The binder, a nanobody, covers a mixed surface on a DUF4176 domain-containing protein from Bacillaceae: an exposed strand edge, a hydrophobic patch formed by neighbouring strands and a helix, an acidic loop and the C-terminal tail.

Target sequence: MLPIGSIVLLHDGEQKLMITGRKPIVENIRKEEVYMDYIACTYPSGVLDEDVYFFNQEDIAEVVFTGYAAEEEAEIARFIKDWEELTPLKKGRINDELLVE

Starting nanobody: QLQLVESGGGLVQAGGSLRLSCTASGRPRPMGWFRQGPGKEREFVASISRSGRRTYYADSVKGRFTISRDNAKNTLYLQMNSLKSEDTAVYYCAKYTAERTEDVINDWVARWVWGKGTRVTVSS

Folding the sequences together gives this model.
């Protein structure tokens, strides 16, 4: 799991994206709540008018830059892993739900 | 404040065609069409990716409806052909939006947000 501030490229995109959060909850086309691995904004523009991207680890083609990761990142990553193991939510997929792209 | 404006609805005979349009403000994002028929719940019709390269359709409209977009004009379209009486509904343009929450871990949520809708009536 990449830390926030990481910059990535998706398989189908040339737009650099900066990860701003992990495990967002999103509504699919059937109005069901699912979760994804990442939410990101455009790099270098940042978050403008809710213009954000949702994707999973498998959708990343390239990690351009790995964000800052110290002891507090390791602590948050453990909490996120524990939440994922217990959540009743299904994991969403970028292409099945048109949630991001 | 309205950021989605639908148009193109009306009365049409079965077998006919209509083209719906929707203008949206802001940067391109995933968009779609939903509809609500008389006495029914709102249902998914079609969606299109931010770039326009990927589309999805409900089984009931595959082969008859085409979703498309023109990002230079901030406009979403739904071409509806071979219309049937069961297609009678209010059609809603929708955009996919995100907002912050107060949750510790899941601090972002995203959902579909709809416009006011445009009525389509298909007569037999």
């Amino acid at each position: 799991m990449l830390p926030i501030g990481s910059i990535v490229l998706l398989h189908d995109g040339e737009q650099k994206l900066m990860i701003t959060g992990r495990k967002p909850i999103v509504e699919n086309i059937r109005k069901e709540e699912v979760y994804m691995d990442y939410i990101a904004c455009t790099y270098p523009s940042g978050v403008l008018d809710e213009d954000v991207y949702f994707f999973n680890q498998e959708d990343i083609a390239e990690v351009v830059f790995t964000g800052y990761a110290a002891e507090e990142e390791a602590e948050i990553a453990r909490f996120i892993k524990d939440w994922e193991e217990l959540t009743p939510l299904k994991k969403g997929r970028i292409n099945d739900e048109l949630l991001v792209e | 404040q309205l950021q989605l404006v639908e148009s193109g609805g009306g009365l049409v005979q079965a077998g006919g065609s209509l083209r719906l349009s929707c203008t949206a403000s802001g940067r391109p994002r995933p968009m779609g069409w939903f509809r609500q028929g008389p006495g029914k719940e709102r249902e998914f019709v079609a969606s299109i990716s931010r770039s326009g390269r990927r589309t999805y359709y409900a089984d009931s409209v595959k082969g008859r409806f085409t979703i498309s977009r023109d990002n230079a004009k901030n406009t979403l379209y739904l071409q509806m052909n071979s219309l049937k009486s069961e297609d009678t509904a209010v059609y809603y343009c929708a955009k996919y939006t995100a907002e912050r929450t107060e949750d510790v871990i899941n601090d972002w949520v995203a959902r579909w947000v709809w416009g006011k809708g445009t009525r389509v009536t298909v007569s037999s």

All structures are computed, and the effect of each substitution is inferred from a predicted interface rather than measured. Residues are numbered sequentially along each chain, not by an antibody scheme.

In the starting model, binder Trp108, Ala110 and Trp112 hydrogen bond through their backbones to the strand edge at target Ile25 and Glu27. Binder Ile105 and Asn106 reach the helix, and several binder arginines face acidic residues. Substitutions are always in the binder, and each mutant is built on and compared with the best design so far.

## Mutant 1

In Thr97Val + Val104Pro + Asp107Pro, the original Thr97 grazes target Glu50, while the other two residues have no steady contact. The change is predicted to stabilize binding and is carried forward. Val97 rests against target Glu50, the prolines brush target Ile76 and Arg22, and binder Arg27 and Trp108 gain packing on target Leu48 and Pro24, respectively. The prolines may stiffen the long binding loop, although no substitution is isolated.

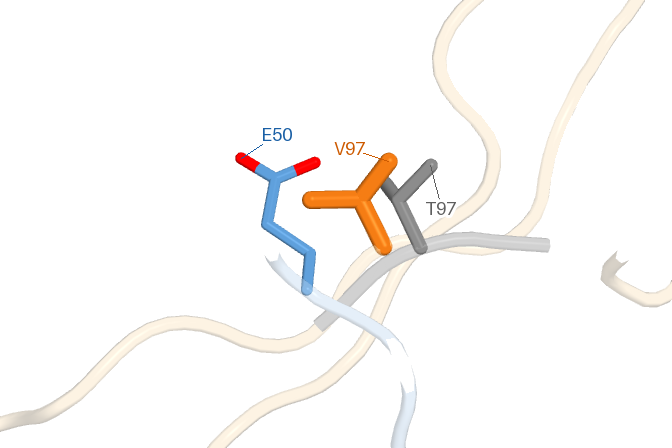
Thr97Val beside target Glu50, with the old side chain gray, the new one orange and the target blue. Throughout, dashed lines are the polar contacts of just the one model drawn; the text counts only contacts that most of the models share.

## Mutant 2

Pro30Leu + Ile105Val replaces a proline skimming target Leu98 and Leu99 and an isoleucine lying against target Phe79, Ile80 and Trp83. The pair is a predicted gain for binding and is kept. Leu30 packs against target Leu99, while Val105 retains target Ile80 and Trp83. Binder Arg29 adds a backbone hydrogen bond to target Glu50, although binder Arg27 loses its salt bridge. Better hydrophobic cover of the tail may contribute.

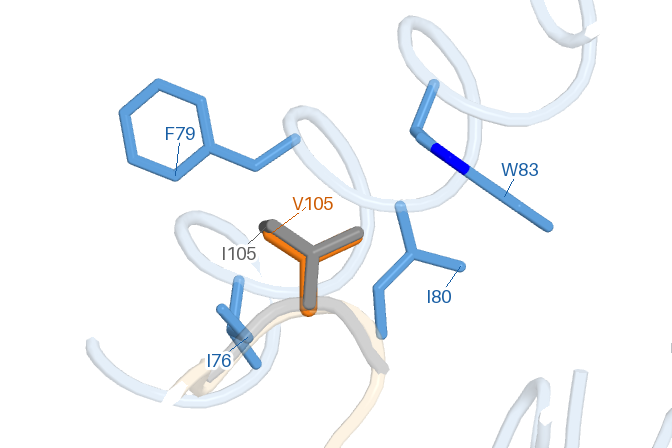
Ile105Val with target Ile76, Phe79, Ile80 and Trp83.

## Mutant 3

Arg54Ser + Ala98Val + Glu99Arg replaces an arginine engaging target Asp12, Asp96 and Glu97, an alanine just reaching the patch around target Phe54, and a glutamate without steady contacts. In this binder, the set leaves predicted binding about the same and is not adopted. Ser54 gives up the salt bridge to target Asp12, Val98 meets target Val52 and Phe54, and Arg99 stays free. Gains and losses may cancel.

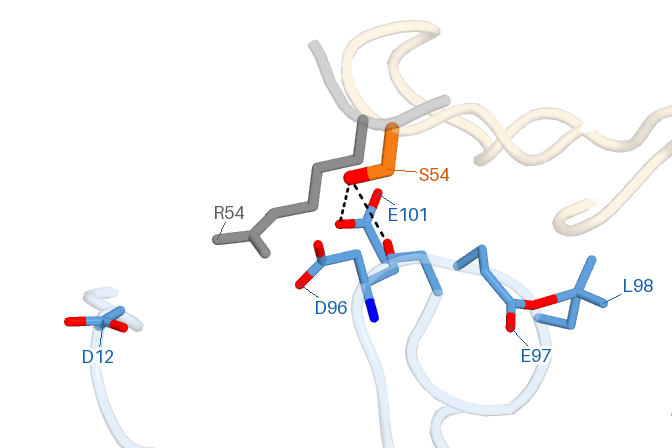
Arg54Ser with target Asp12, Asp96, Glu97 and Glu101.

## Mutant 4

Leu30Thr + Ala110Trp + Arg111Tyr alters the residues resting on target Leu99, on Val26 and Phe54, and on Glu27, respectively. With these substitutions, modelled binding weakens sharply. Thr30 leaves the tail, and Trp110 keeps its backbone bonds and reaches more of the hydrophobic patch, but the pose shifts. The indole may be too large to fit without displacing the binder.

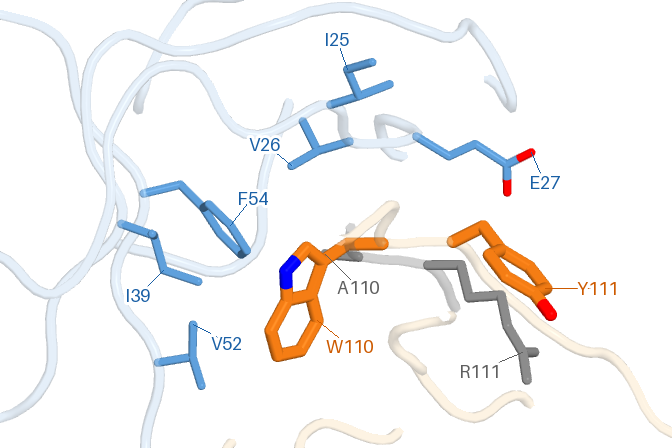
Ala110Trp + Arg111Tyr with target Val26, Glu27, Ile39 and Phe54.

## Mutant 5

Arg29Phe + Arg54Met + Asn106Tyr replaces three polar residues. Arg29 engages target Glu50, Asp51 and Tyr53, Arg54 pairs with target Asp12, and Asn106 hydrogen bonds to target Lys23 and Trp83. This mutant is predicted to bind far less strongly. No reliable pose emerges, so contacts cannot identify the cause.

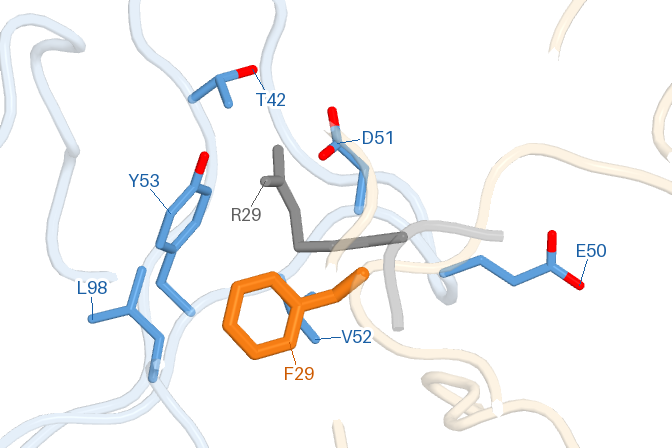
Arg29Phe, laid onto the earlier design's pose, near target Glu50, Asp51 and Tyr53.

## Mutant 6

In Arg29Gly + Ala98Val + Arg111Phe, the outgoing Arg29 forms a salt bridge with target Asp51, Ala98 grazes target Phe54, and Arg111 lies along target Glu27. The computed verdict is stabilizing for binding, and this becomes the best design so far. Gly29 only brushes target Glu50, but binder Arg27 now forms a salt bridge with target Asp49. Val98 packs against target Phe54, and Phe111 stays on target Glu27. Glycine may let its loop settle differently. Ala98Val also appears in the neutral mutant 3, so its share is unclear.

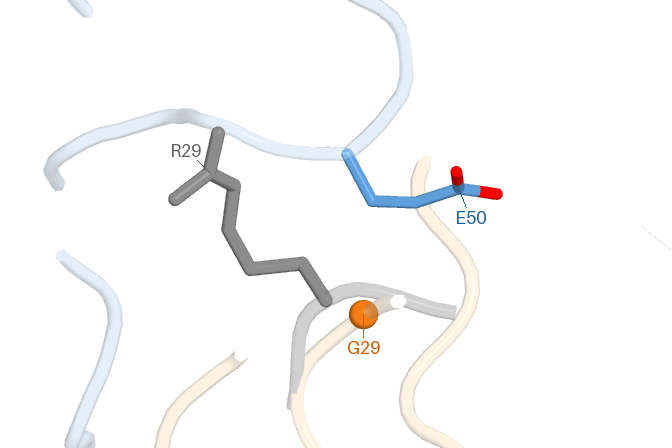
Arg29Gly beside target Glu50, with the old binder laid onto the new pose.

## Mutant 7

Leu30Arg + Pro104Leu changes a leucine packed against target Leu99 and a proline skimming target Ile76. The pair makes little difference to predicted binding and is not kept. Arg30 hydrogen bonds to the backbone of target Leu98 and Leu99, perhaps making up for lost packing, and Leu104 settles on target Ile76. Binder Asn106 loses its hydrogen bond to target Trp83 without evident net cost.

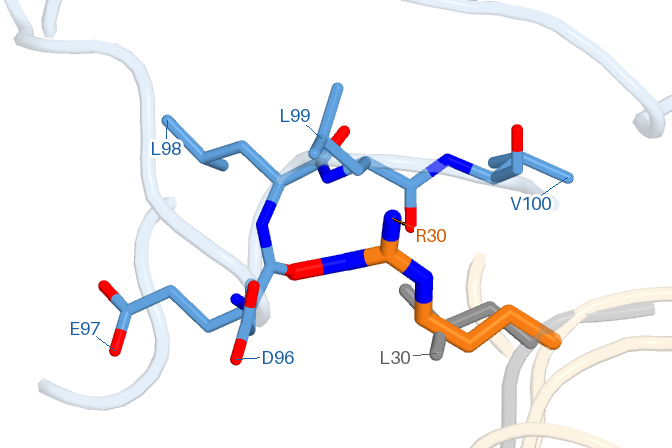
Leu30Arg with target Asp96 through Val100.

## Mutant 8

Arg53Lys + Arg54Lys exchanges two arginines in marginal contact with target Glu101, the second also with Leu99. In this binder, the exchange does not appreciably alter modelled binding and is set aside. Lys53 has no steady partner, and Lys54 bonds to the backbone of target Val100. These peripheral sites seem to accept either positive side chain.

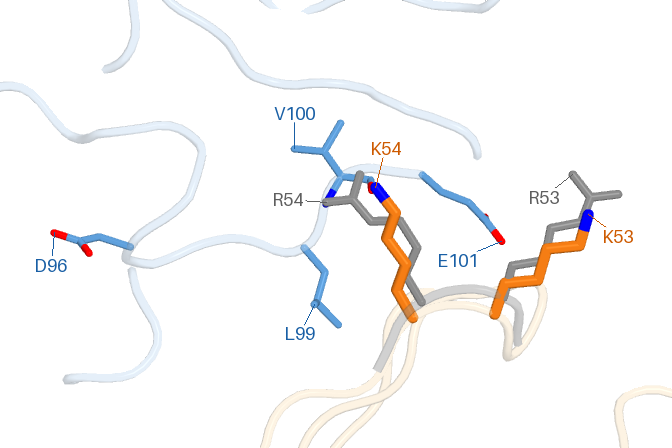
Arg53Lys + Arg54Lys with target Asp96, Leu99, Val100 and Glu101.

## Mutant 9

Trp108Tyr + Ala110Met acts at the strand edge, where Trp108 covers target Pro24 and Ile39, and Ala110 faces target Val26 and Phe54. With this pair, predicted binding weakens. The backbone bonds persist, Tyr108 trades target Pro24 for Gly21, and Met110 spreads onto target Pro24 and Ile39. The added contacts may reflect crowding, though the smaller ring at 108 could also be responsible.

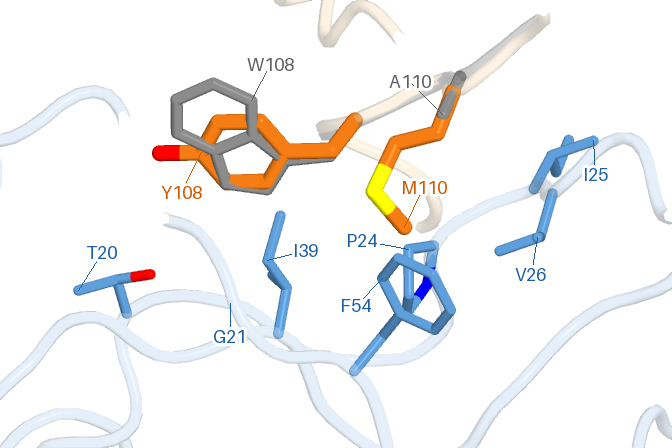
Trp108Tyr + Ala110Met with target Gly21, Pro24, Val26, Ile39 and Phe54.

## Mutant 10

Arg27Gln + Arg50His + Ala110Asn replaces the arginines paired with target Asp49 and Asp51 and the alanine facing target Val26 and Phe54. The mutant is expected to bind much less strongly and cannot be placed with confidence. Removing positive charge beside an acidic loop and putting an amide against a hydrophobic patch are both plausible causes.

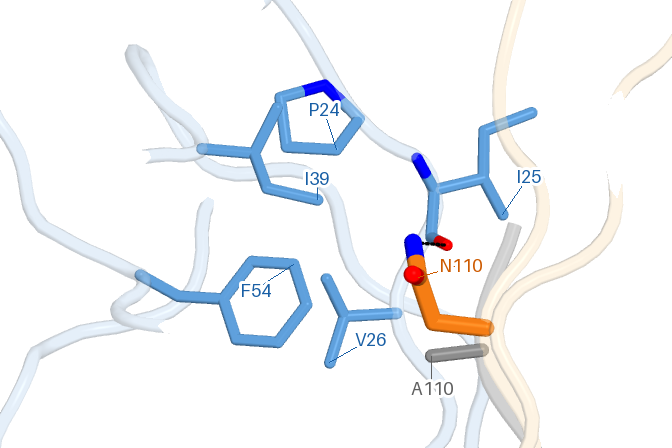
Ala110Asn with target Ile25, Val26, Ile39 and Phe54.

## Mutant 11

In Leu30Pro + Asp103Ser + Phe111Glu, the existing Leu30 rests on target Leu99 and Phe111 on target Glu27, while Asp103 has no steady partner. The change is computed to be strongly destabilizing for binding. Pro30 only grazes the tail, and Glu111 puts a negative charge beside target Glu27. Repulsion probably adds to the cost of looser packing.

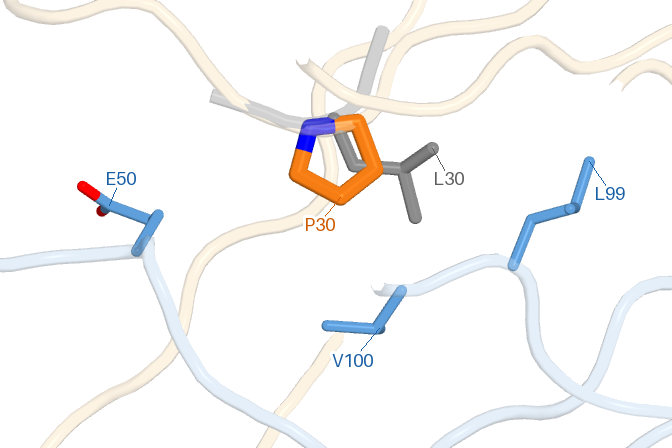
Leu30Pro with target Glu50, Leu99 and Val100.

## Mutant 12

Arg50Gly + Tyr56Phe + Ala110Gly changes an arginine paired with target Asp51, a tyrosine against target Ile29 and Leu99, and the alanine on target Val26 and Phe54. The set is a predicted loss for binding. Gly50 trades the salt bridge for a backbone hydrogen bond, and Phe56 moves to target Glu97. Gly110 keeps the strand pairing but loses its packing, suggesting that even a methyl group may count here.

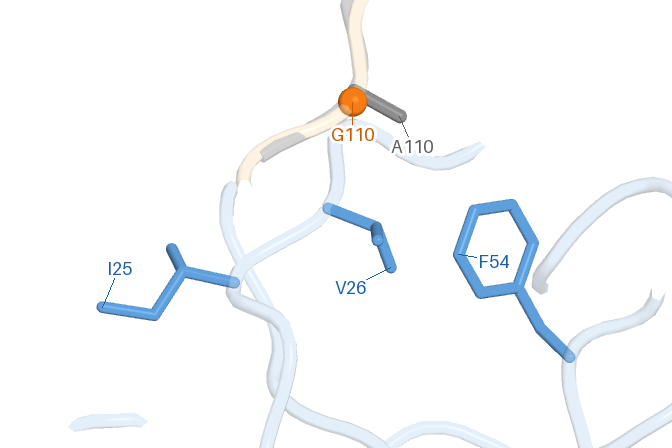
Ala110Gly with target Ile25, Val26 and Phe54.

## Mutant 13

Arg54Ile + Pro107Trp replaces an arginine brushing target Leu99 and Glu101 and a proline brushing target Arg22. In this binder, the pair reduces modelled binding. Ile54 contacts target Glu101 and Trp107 reaches target Ile76, but binder Trp108 loses its packing on target Pro24. The proline may help to position its neighbour.

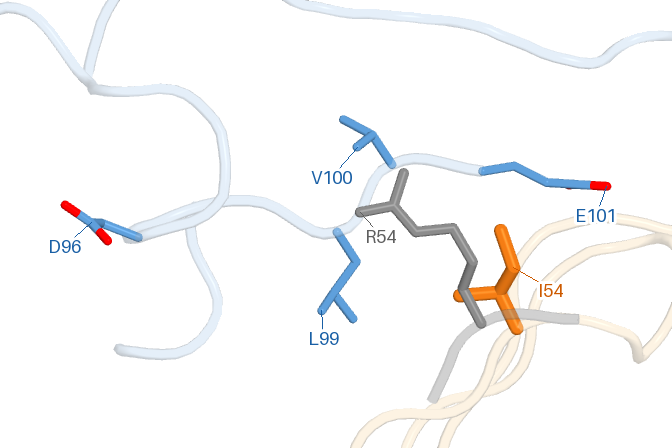
Arg54Ile with target Asp96, Leu99, Val100 and Glu101.

## Mutant 14

In Leu30Pro + Tyr96Arg + Asn106Pro, the original Leu30 touches target Leu99, Tyr96 engages target Glu27 and Phe54, and Asn106 hydrogen bonds to target Lys23 and Trp83. With these substitutions, predicted binding falls steeply. Pro30 still meets the tail, but Arg96 loses target Phe54, and Pro106 packs without either hydrogen bond. Lost aromatic packing and lost polar anchoring may both contribute.

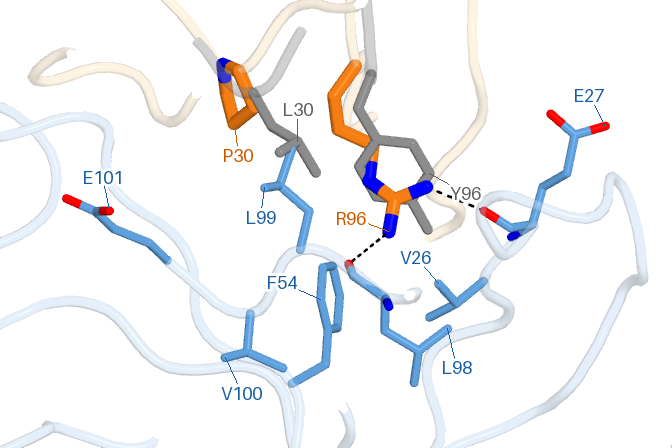
Leu30Pro + Tyr96Arg with target Glu27, Phe54, Leu98 and Leu99.

## Mutant 15

Pro28Arg + Leu30Arg + Val98Tyr alters a proline skimming target Glu50 and the residues packed against target Leu99 and Phe54. The mutant is predicted to bind less strongly. Both arginines make only glancing contacts, Tyr98 shifts from target Phe54 to Val52, and binder Arg27 loses its salt bridge. Since mutant 7 tolerates Leu30Arg, the other substitutions or their combination are likelier causes.

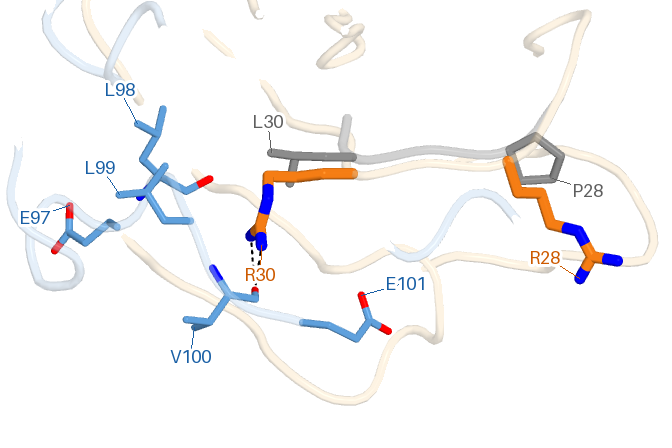
Pro28Arg + Leu30Arg with target Glu97 through Glu101.

## Mutant 16

Arg53Tyr + Tyr96Met + Asn106Arg replaces an arginine grazing target Glu101, the tyrosine on target Glu27 and Phe54, and the asparagine bonded to target Lys23 and Trp83. The predicted verdict is strongly destabilizing for binding. The pose shifts, Tyr53 finds no partner, and Met96 loses the bond to the target Glu27 backbone and scarcely reaches Phe54. Arg106 still bonds to target Lys23. Its bulk, or the missing ring at 96, may unseat the binder.

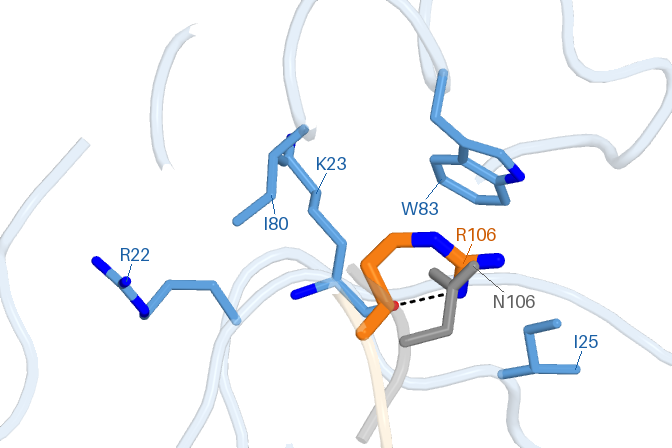
Asn106Arg with target Lys23, Ile25, Ile80 and Trp83.

## Mutant 17

Ser51Glu + Val105Met + Ala110Val changes a serine hydrogen bonded to target Glu101, a valine on the target helix, and the alanine facing target Val26 and Phe54. The set is a large computed loss for binding, with no dependable pose. Charge repulsion at 51 and crowding at 105 or 110 are possible but unresolved explanations.

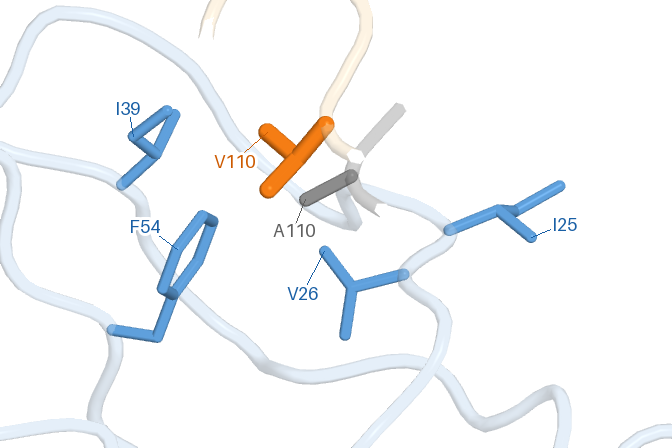
Ala110Val with target Ile25, Val26, Ile39 and Phe54.

## What the target wants from a binder

The best design overall is mutant 6, which carries Arg29Gly + Pro30Leu + Thr97Val + Ala98Val + Val104Pro + Ile105Val + Asp107Pro + Arg111Phe relative to the start. Its predicted binding is far better than that of the starting nanobody, and its interface is modelled with moderate confidence.

Final sequence: QLQLVESGGGLVQAGGSLRLSCTASGRPGLMGWFRQGPGKEREFVASISRSGRRTYYADSVKGRFTISRDNAKNTLYLQMNSLKSEDTAVYYCAKYVVERTEDPVNPWVAFWVWGKGTRVTVSS

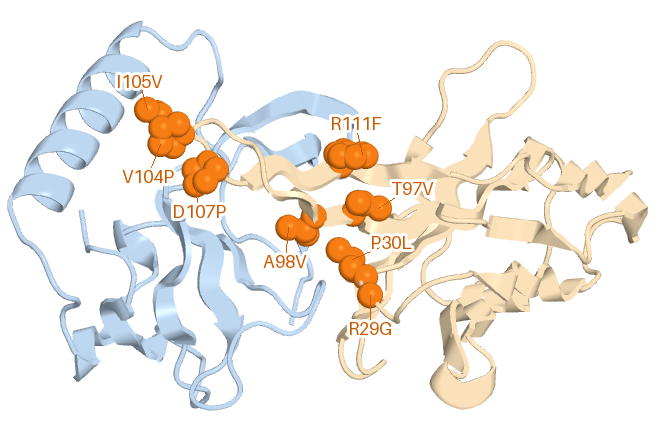
The whole final complex, with the target pale blue, the binder pale orange and side chains that differ from the start as orange spheres.

Because substitutions always come in groups, preferences at single positions remain inferences. The predictions favor a binder whose backbone at 108, 110 and 112 bonds to the strand edge at target Ile25 and Glu27. Alanine appears to suit position 110, since every mutant with a larger or smaller residue there fares worse. Around it, they favor Tyr96 and Val98 against target Phe54, Trp108 over target Pro24 and Ile39, a compact hydrophobic residue at 105 on the helix, and Asn106 between target Lys23 and Trp83. Proline at 107 may support this arrangement.

Further out, the predictions favor Arg27 and Arg50 opposite target Asp49 and Asp51, a neutral hydrogen bond donor at 51 beside target Glu101, and leucine at 30 on the tail, where arginine can be tolerated. Positions 53 and 54 accept lysine, and 104 accepts leucine. The predictions disfavor bulk or glycine at 110, replacement of Tyr96 or Asn106, and acidic side chains beside target glutamates, particularly at 111. Larger side chains that merely add contacts bring no dependable predicted gain.